Mutating a minibinder against release factor glutamine methyltransferase

The target is release factor glutamine methyltransferase from Bacillota.

Target sequence: MAVTYNNLYLDIRQQLRCFGVEAATLEARELVCFGTNKSREELQRDGGLYASPELERQVRSLVDRRLAGEPVAYLIGEWEFYGLPLDISRDVLIPRPDTEVLAEEAIRYCKTLGECRVLDLCAGSGCVGLAVGAQVPQAKVVLGEISDAALKICRQNIRRNGLSGRVVPLRMDALDKPDKTLGEFQCIVSNPPYIPRGDIDGLDGSVRDYEPRLALDGGEDGLDFYRAVAEKWRDCLITGGRLYFEVGIGQADQVLRIMRSQGFGDIQIVKDTHEIPRVVFGTLCGEI

Starting binder sequence: MRRRRDDDDLFEDFLEDIFLYIFSFMGISLRQGEQYLRYLRRNNIPLSRRFRFLRSLIRSAMRSGSASSSDRRFFRYLLRYLRRFYDELRR

Predicted starting complex, target first:
Amino acid sequence: MAVTYNNLYLDIRQQLRCFGVEAATLEARELVCFGTNKSREELQRDGGLYASPELERQVRSLVDRRLAGEPVAYLIGEWEFYGLPLDISRDVLIPRPDTEVLAEEAIRYCKTLGECRVLDLCAGSGCVGLAVGAQVPQAKVVLGEISDAALKICRQNIRRNGLSGRVVPLRMDALDKPDKTLGEFQCIVSNPPYIPRGDIDGLDGSVRDYEPRLALDGGEDGLDFYRAVAEKWRDCLITGGRLYFEVGIGQADQVLRIMRSQGFGDIQIVKDTHEIPRVVFGTLCGEI
Amino acid sequence: MRRRRDDDDLFEDFLEDIFLYIFSFMGISLRQGEQYLRYLRRNNIPLSRRFRFLRSLIRSAMRSGSASSSDRRFFRYLLRYLRRFYDELRR
Repeated sequence: MAVTYNNLYLDIRQQLRCFGVEAATLEARELVCFGTNKSREELQRDGGLYASPELERQVRSLVDRRLAGEPVAYLIGEWEFYGLPLDISRDVLIPRPDTEVLAEEAIRYCKTLGECRVLDLCAGSGCVGLAVGAQVPQAKVVLGEISDAALKICRQNIRRNGLSGRVVPLRMDALDKPDKTLGEFQCIVSNPPYIPRGDIDGLDGSVRDYEPRLALDGGEDGLDFYRAVAEKWRDCLITGGRLYFEVGIGQADQVLRIMRSQGFGDIQIVKDTHEIPRVVFGTLCGEI
Repeated sequence: MRRRRDDDDLFEDFLEDIFLYIFSFMGISLRQGEQYLRYLRRNNIPLSRRFRFLRSLIRSAMRSGSASSSDRRFFRYLLRYLRRFYDELRR
């Protein structure tokens, strides 16, 4: 009849594992904490206490939605990226751990600079630009995003992380030429939509059915944003400034060639911990 | 089709973010800036008046001795950005 909080957690973890959820321990904890309105510390303390039938039903309802494919980040409405707590809704791509490679490389570069301006194009939740703002006190960051709903999430995350004086969200279409008055940046970083349009229907159901298509669709060959940003947004980059892209599997060489054709040099490919190319970046070659 | 209330909320949010950005440029603390914005909200100051206040503030920042050429270009961009959004809201 009644179940302890710890036994509820263990049962849910087993259900998620049997379903094939890779991070079942993390997700079970998040779902039980959220559904019972307990912090991690409170759940640990109260593990031997019985959960009411009402709380058990609430948690199991969340688990049912998760097993139907809804991502845990959307169920609980938040996630973590580069140590930052982020508000998350279906209006934004869920920050991926692999995207921390992009943030790390941009942060490493920006730390070598004095005061600098950074542009995060296709900001989504704002995770990359916010990581730069949080780690590089001398940086001023623009979060460029086309979706008004995603811009609301960006604002919430700017405020949640105490960055309102140095980070500003602005509506921008990365496929269009930037306004000439936008000025010059030392660093442009982007995790753009890069899935070939014809491949979207073959994605995992949790992504295909729940995450915004606008955040996934990179055009016919998946390269539309790489071409547009390298060609059109280089006018917003200082000579000697850097452009950083996250890339999808198999795209690194194509993105490198696109950037080279647009006057970028010293182009480098950075791999993630699984030795998969994840970031391509280059330096805008000067006319001096 | 977007609802007008949602657009007003979004525009208010952009105004406040840009206020805080410009306040920071001018050396006004985040706490003081947030208190000013709370005052505007509590007293139901119309968005049109808040926009006029922000425009004046941005112009003052552009005239300051610490504003670089790049700063003035970006501030001009912010004025154009806000004007476009405000005009769309009033349509």

Every structure and every effect on binding described here is a computed prediction, not a measurement.

The first candidate carries F74->W. In the starting binder, our first parent, F74 sits on helix 4 and rests against target R117, V142, L170 and L182. The candidate is predicted to underperform the parent, so F74 stays. Tryptophan reaches the same residues, while binder Y77 loses touch with target L170. The larger ring may fit this mostly hydrophobic patch less comfortably.

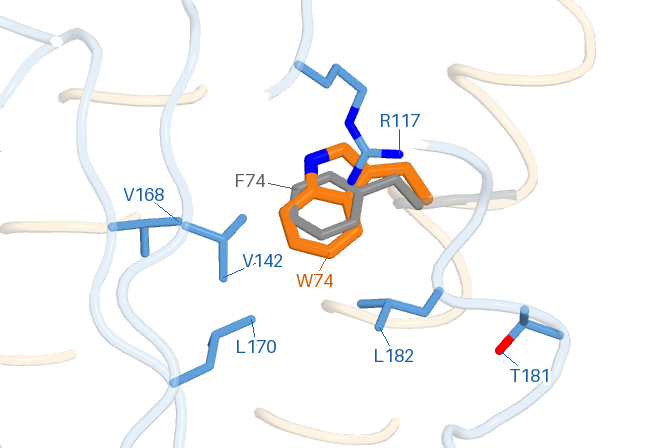
F74->W, with the old side chain in gray, the new one in orange, and target residues including R117, V142, L170 and L182 in blue. Throughout, dashed lines are the polar contacts of just the one model drawn; some don't hold up in repeat predictions, and the text doesn't count them.

Y21->W changes a helix 1 tyrosine that lies against target K140 and V168. It is worth a look because it improves predicted binding, and it joins the parent. W21 keeps both contacts and adds target V141, R166 and V167, suggesting that the broad indole covers this surface more fully. Elsewhere, binder S70 and D71 engage target R117, while binder L10 and Y77 lose contact with target D148 and L170, respectively.

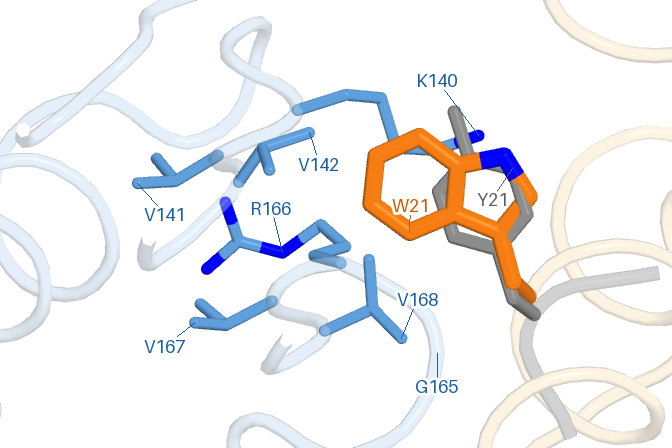
Y21->W beside target K140, V141, R166, V167 and V168.

Next come L10->A, L20->D and F74->L. On helix 1, L10 only grazes target R155, and L20 brushes target S164 and G165, while F74 occupies its hydrophobic patch. Introduce all three and you get a large decline in predicted binding, so the parent stands. No reliable bound arrangement emerges. Losing the aromatic ring at 74 is a plausible cause, but the mutations cannot be judged separately.

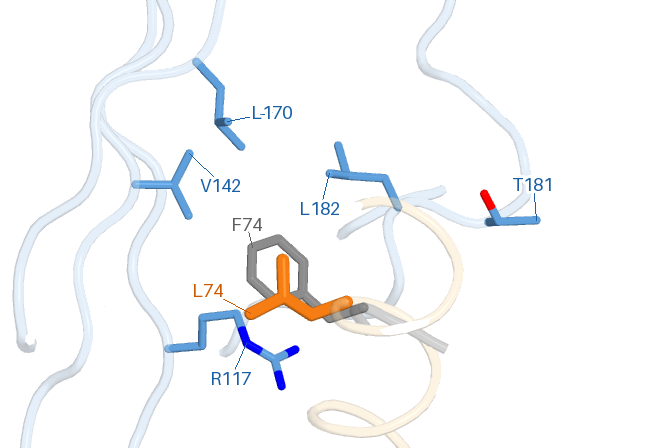
F74->L laid onto the parent's pose, near target R117, V142, L170 and L182.

Y77->A trims a helix 4 residue that presses against target D179, T181 and L182. In the prediction, this candidate falls far behind the parent, and it is dropped. Alanine still touches target T181 and L182 but no longer reaches D179. A methyl group probably buries much less of this loop than a tyrosine ring does.

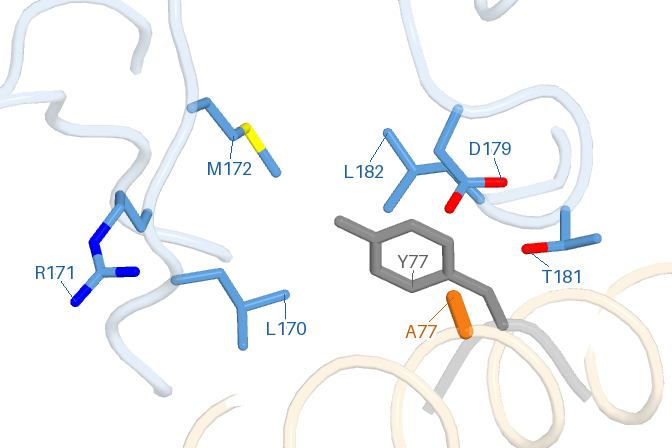
Y77->A beside target M172, D179, T181 and L182.

S70->N replaces a helix 4 serine that hydrogen-bonds to target R117. The mutation improves modelled binding and is carried forward with W21. N70 gives up that bond, settles against target E184 and hydrogen-bonds to its backbone. The longer amide side chain seems to reach a partner that serine cannot, although binder D17 loses its packing against target P169.

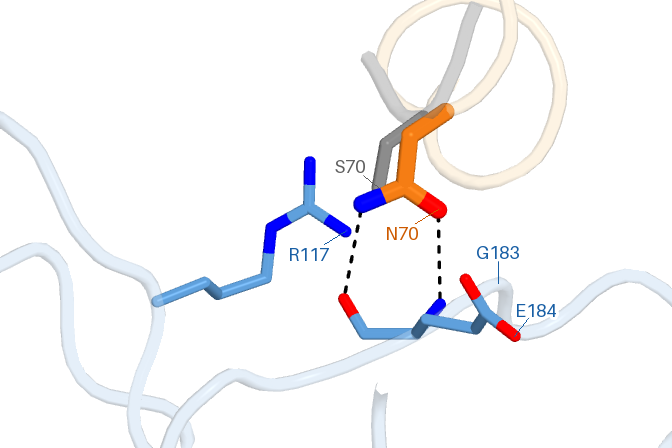
S70->N with target R117, G183 and E184.

The next candidate combines D7->L on helix 1 with Y81->F and F85->E on helix 4. Neither D7 nor F85 has a stable target contact, whereas Y81 lies against target L170 and R171 and hydrogen-bonds to the latter's backbone. Make these changes and you get an improvement in predicted binding, so all three enter the parent.

F81 keeps the packing without the hydrogen bond, E85 forms a salt bridge with target R171, and L7 finds no lasting partner. Binder L10 gains contact with target D148, and binder F14 with target L151 and R171. Meanwhile, binder L20 leaves target S164, and binder R80 loses a hydrogen bond to target T181. The new charge pair may help, but no single mutation can take the credit.

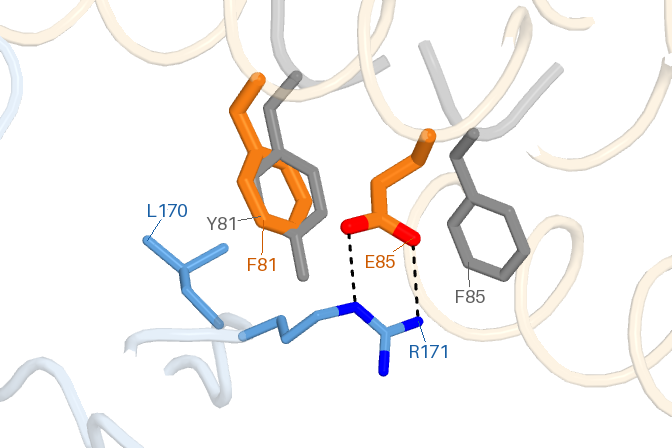
Y81->F and F85->E beside target L170 and R171.

R3->S on helix 1, R31->E on helix 2 and N44->R in a loop all replace residues without consistent target contacts. The set is predicted to roughly match the parent and is not kept. The new residues do not engage the target either, which probably explains the result. Binder R2 comes near the like-charged target R171 at no evident net cost.

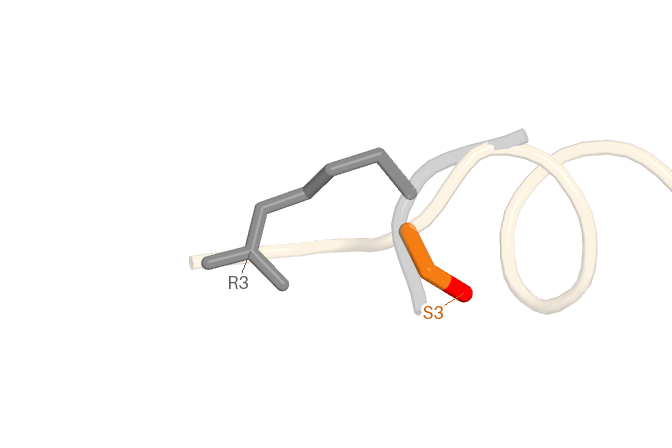
R3->S, with no target residue close enough to draw.

Now consider D17->Q, F25->W and Y77->I. On helix 1, D17 forms salt bridges with target R155 and R159, and F25 skims target K140. Y77 now covers target M172, D179, T181 and L182. The combination is worth a look because it severely impairs predicted binding, and it is discarded. The binder cannot be placed with confidence. Removing a charge that pairs with arginines and removing the ring at 77 could both contribute, though neither is tested alone here.

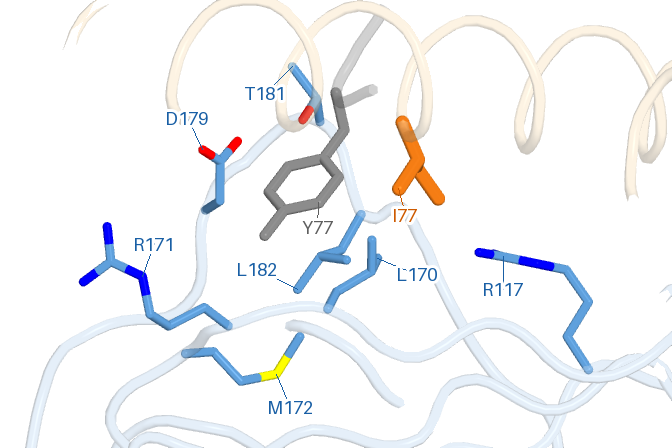
Y77->I near target M172, D179, T181 and L182.

R38->D reverses the charge of a helix 2 residue with no regular partner on the target. Introduce it and you get essentially no shift in computed binding, so the parent keeps R38. The aspartate also lacks a partner, and is presumably too far from the target for its charge to matter.

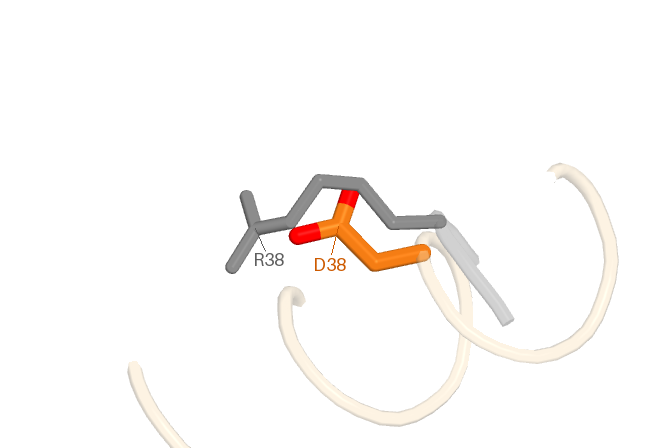
R38->D, with no target residue within drawing range.

Another candidate joins F25->G, L30->Y and Y77->H. F25 lightly touches target K140, L30 on helix 2 leans on target S164, and Y77 lies along the target loop around T181. The candidate is predicted to underperform the parent by a wide margin and is set aside. It yields no trustworthy complex to inspect. Histidine is smaller and more polar than tyrosine, and glycine tends to destabilize helices, but the cause remains unresolved.

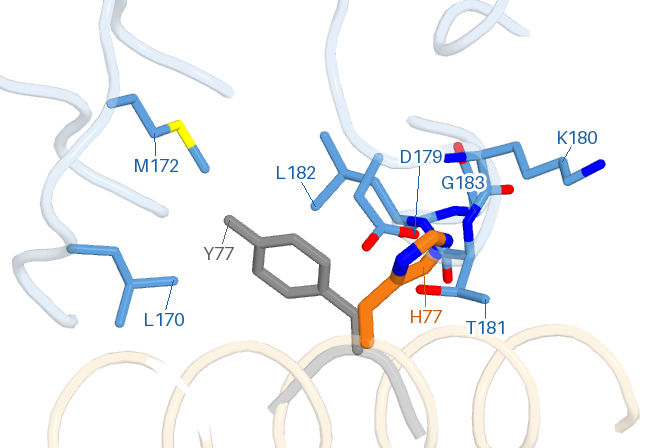
Y77->H laid onto the parent's pose, near target M172, D179, T181 and L182.

F74->R replaces the ring that sits among target R117, V142, L170 and L182. This mutation greatly weakens modelled binding, and F74 is retained. There is no dependable pose, but arginine would likely put a positive charge against nonpolar side chains and next to target R117. Taken with the tryptophan result, this suggests that the site prefers a nonpolar ring of phenylalanine's size.

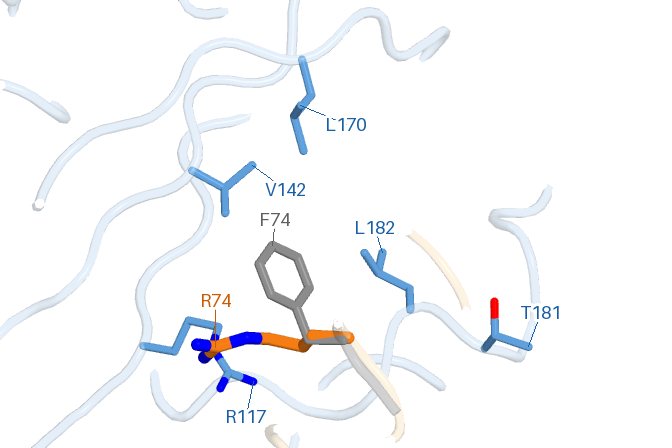
F74->R laid onto the parent's pose, among target R117, V142, L170 and L182.

S24->N, F25->Q and L78->W come together. On helix 1, S24 sits against target G165 and F25 brushes target K140, while L78 on helix 4 meets target L170. Introduce the trio and you get a steep decline in predicted binding, leaving the parent in place. No convincing complex forms. Larger side chains at 24 and 78 may crowd the interface, though an effect of Q25 cannot be excluded.

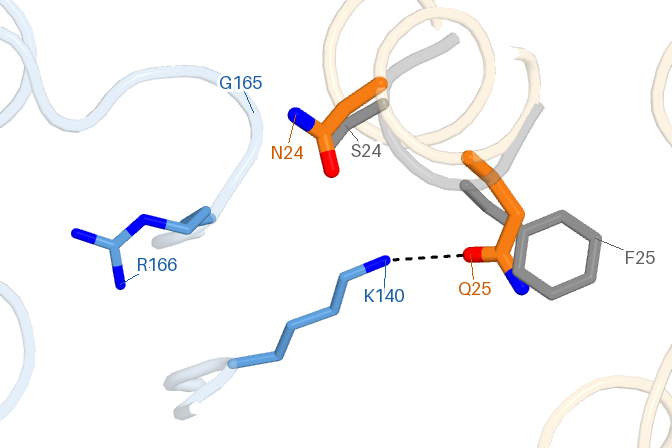
S24->N and F25->Q near target K140, G165 and R166.

E85->Q neutralizes the helix 4 glutamate that pairs with target R171. The candidate comes out about level with the parent in predicted binding, and E85 stays. Glutamine hydrogen-bonds to the same arginine, which suggests that the negative charge is not essential to the gain seen when E85 arrived.

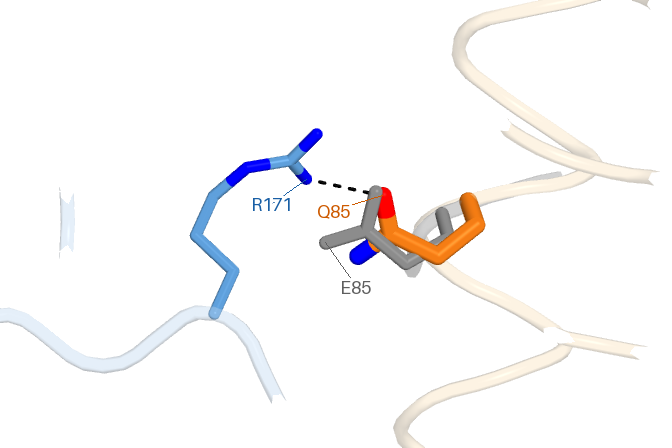
E85->Q beside target R171.

M62->I alters a helix 3 residue with no sustained target contact. It leaves expected binding about where it was and is not adopted. Isoleucine makes no stable contact either, consistent with a position outside the interface.

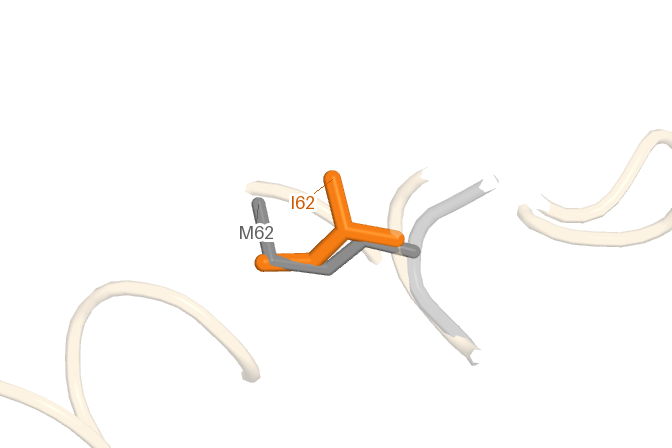
M62->I, with no target residue near enough to show.

R80->H replaces a helix 4 arginine that rests on target D179 and T181 and forms a salt bridge with the aspartate. Make the swap and you get no clear shift in predicted binding, so R80 remains. Histidine only grazes those two residues. The contacts do not explain why so little is lost, although an exposed salt bridge often contributes little.

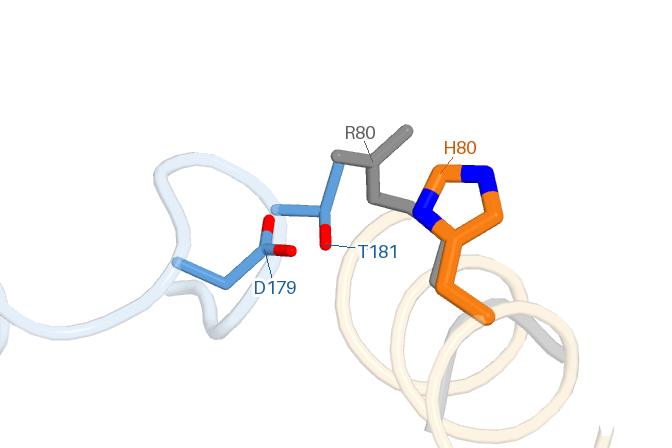
R80->H beside target D179 and T181.

The best design overall carries D7->L, Y21->W, S70->N, Y81->F and F85->E. It is predicted to bind far better than the starting binder, with a confidently modelled interface.

Final binder sequence: MRRRRDLDDLFEDFLEDIFLWIFSFMGISLRQGEQYLRYLRRNNIPLSRRFRFLRSLIRSAMRSGSASSNDRRFFRYLLRFLRREYDELRR

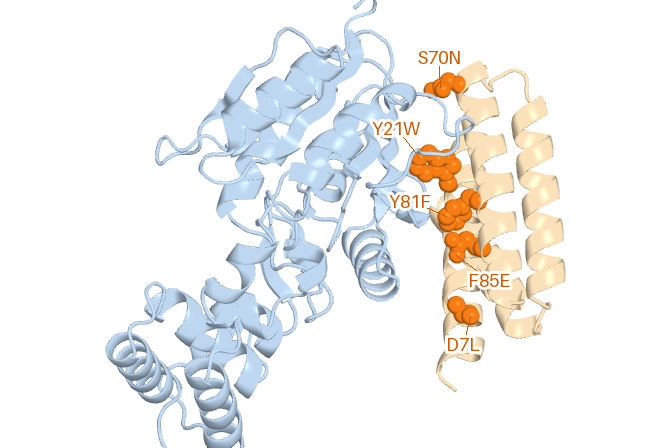
The whole final complex, with the target in pale blue, the binder in pale orange and the side chains that differ from the start as orange spheres.

The predictions favor a binder that meets this target with aromatic and nonpolar side chains on helices 1 and 4. Tryptophan at binder position 21 covers the target surface around K140 and V168, phenylalanine at 74 suits target V142, L170 and L182, and tyrosine at 77 covers target D179, T181 and L182. Binder I18, L78 and F81 complete the packing around target L170.

Around that core, the favored design offers polar partners. Asparagine at binder position 70 reaches the backbone of target E184, and either glutamate or glutamine at 85 serves target R171. Binder D13, E16 and D17 face target R155 and R159, and binder D71 pairs with target R117, though none of these acids is tested alone. Binder positions 3, 31, 38, 44, 62 and 80 tolerate the mutations tried. The predictions argue against tryptophan or arginine at 74 and against stripping the ring from 77. Less certainly, since the evidence comes from combined mutations, they also discourage neutralizing binder D17 or adding bulk at 24 and 78.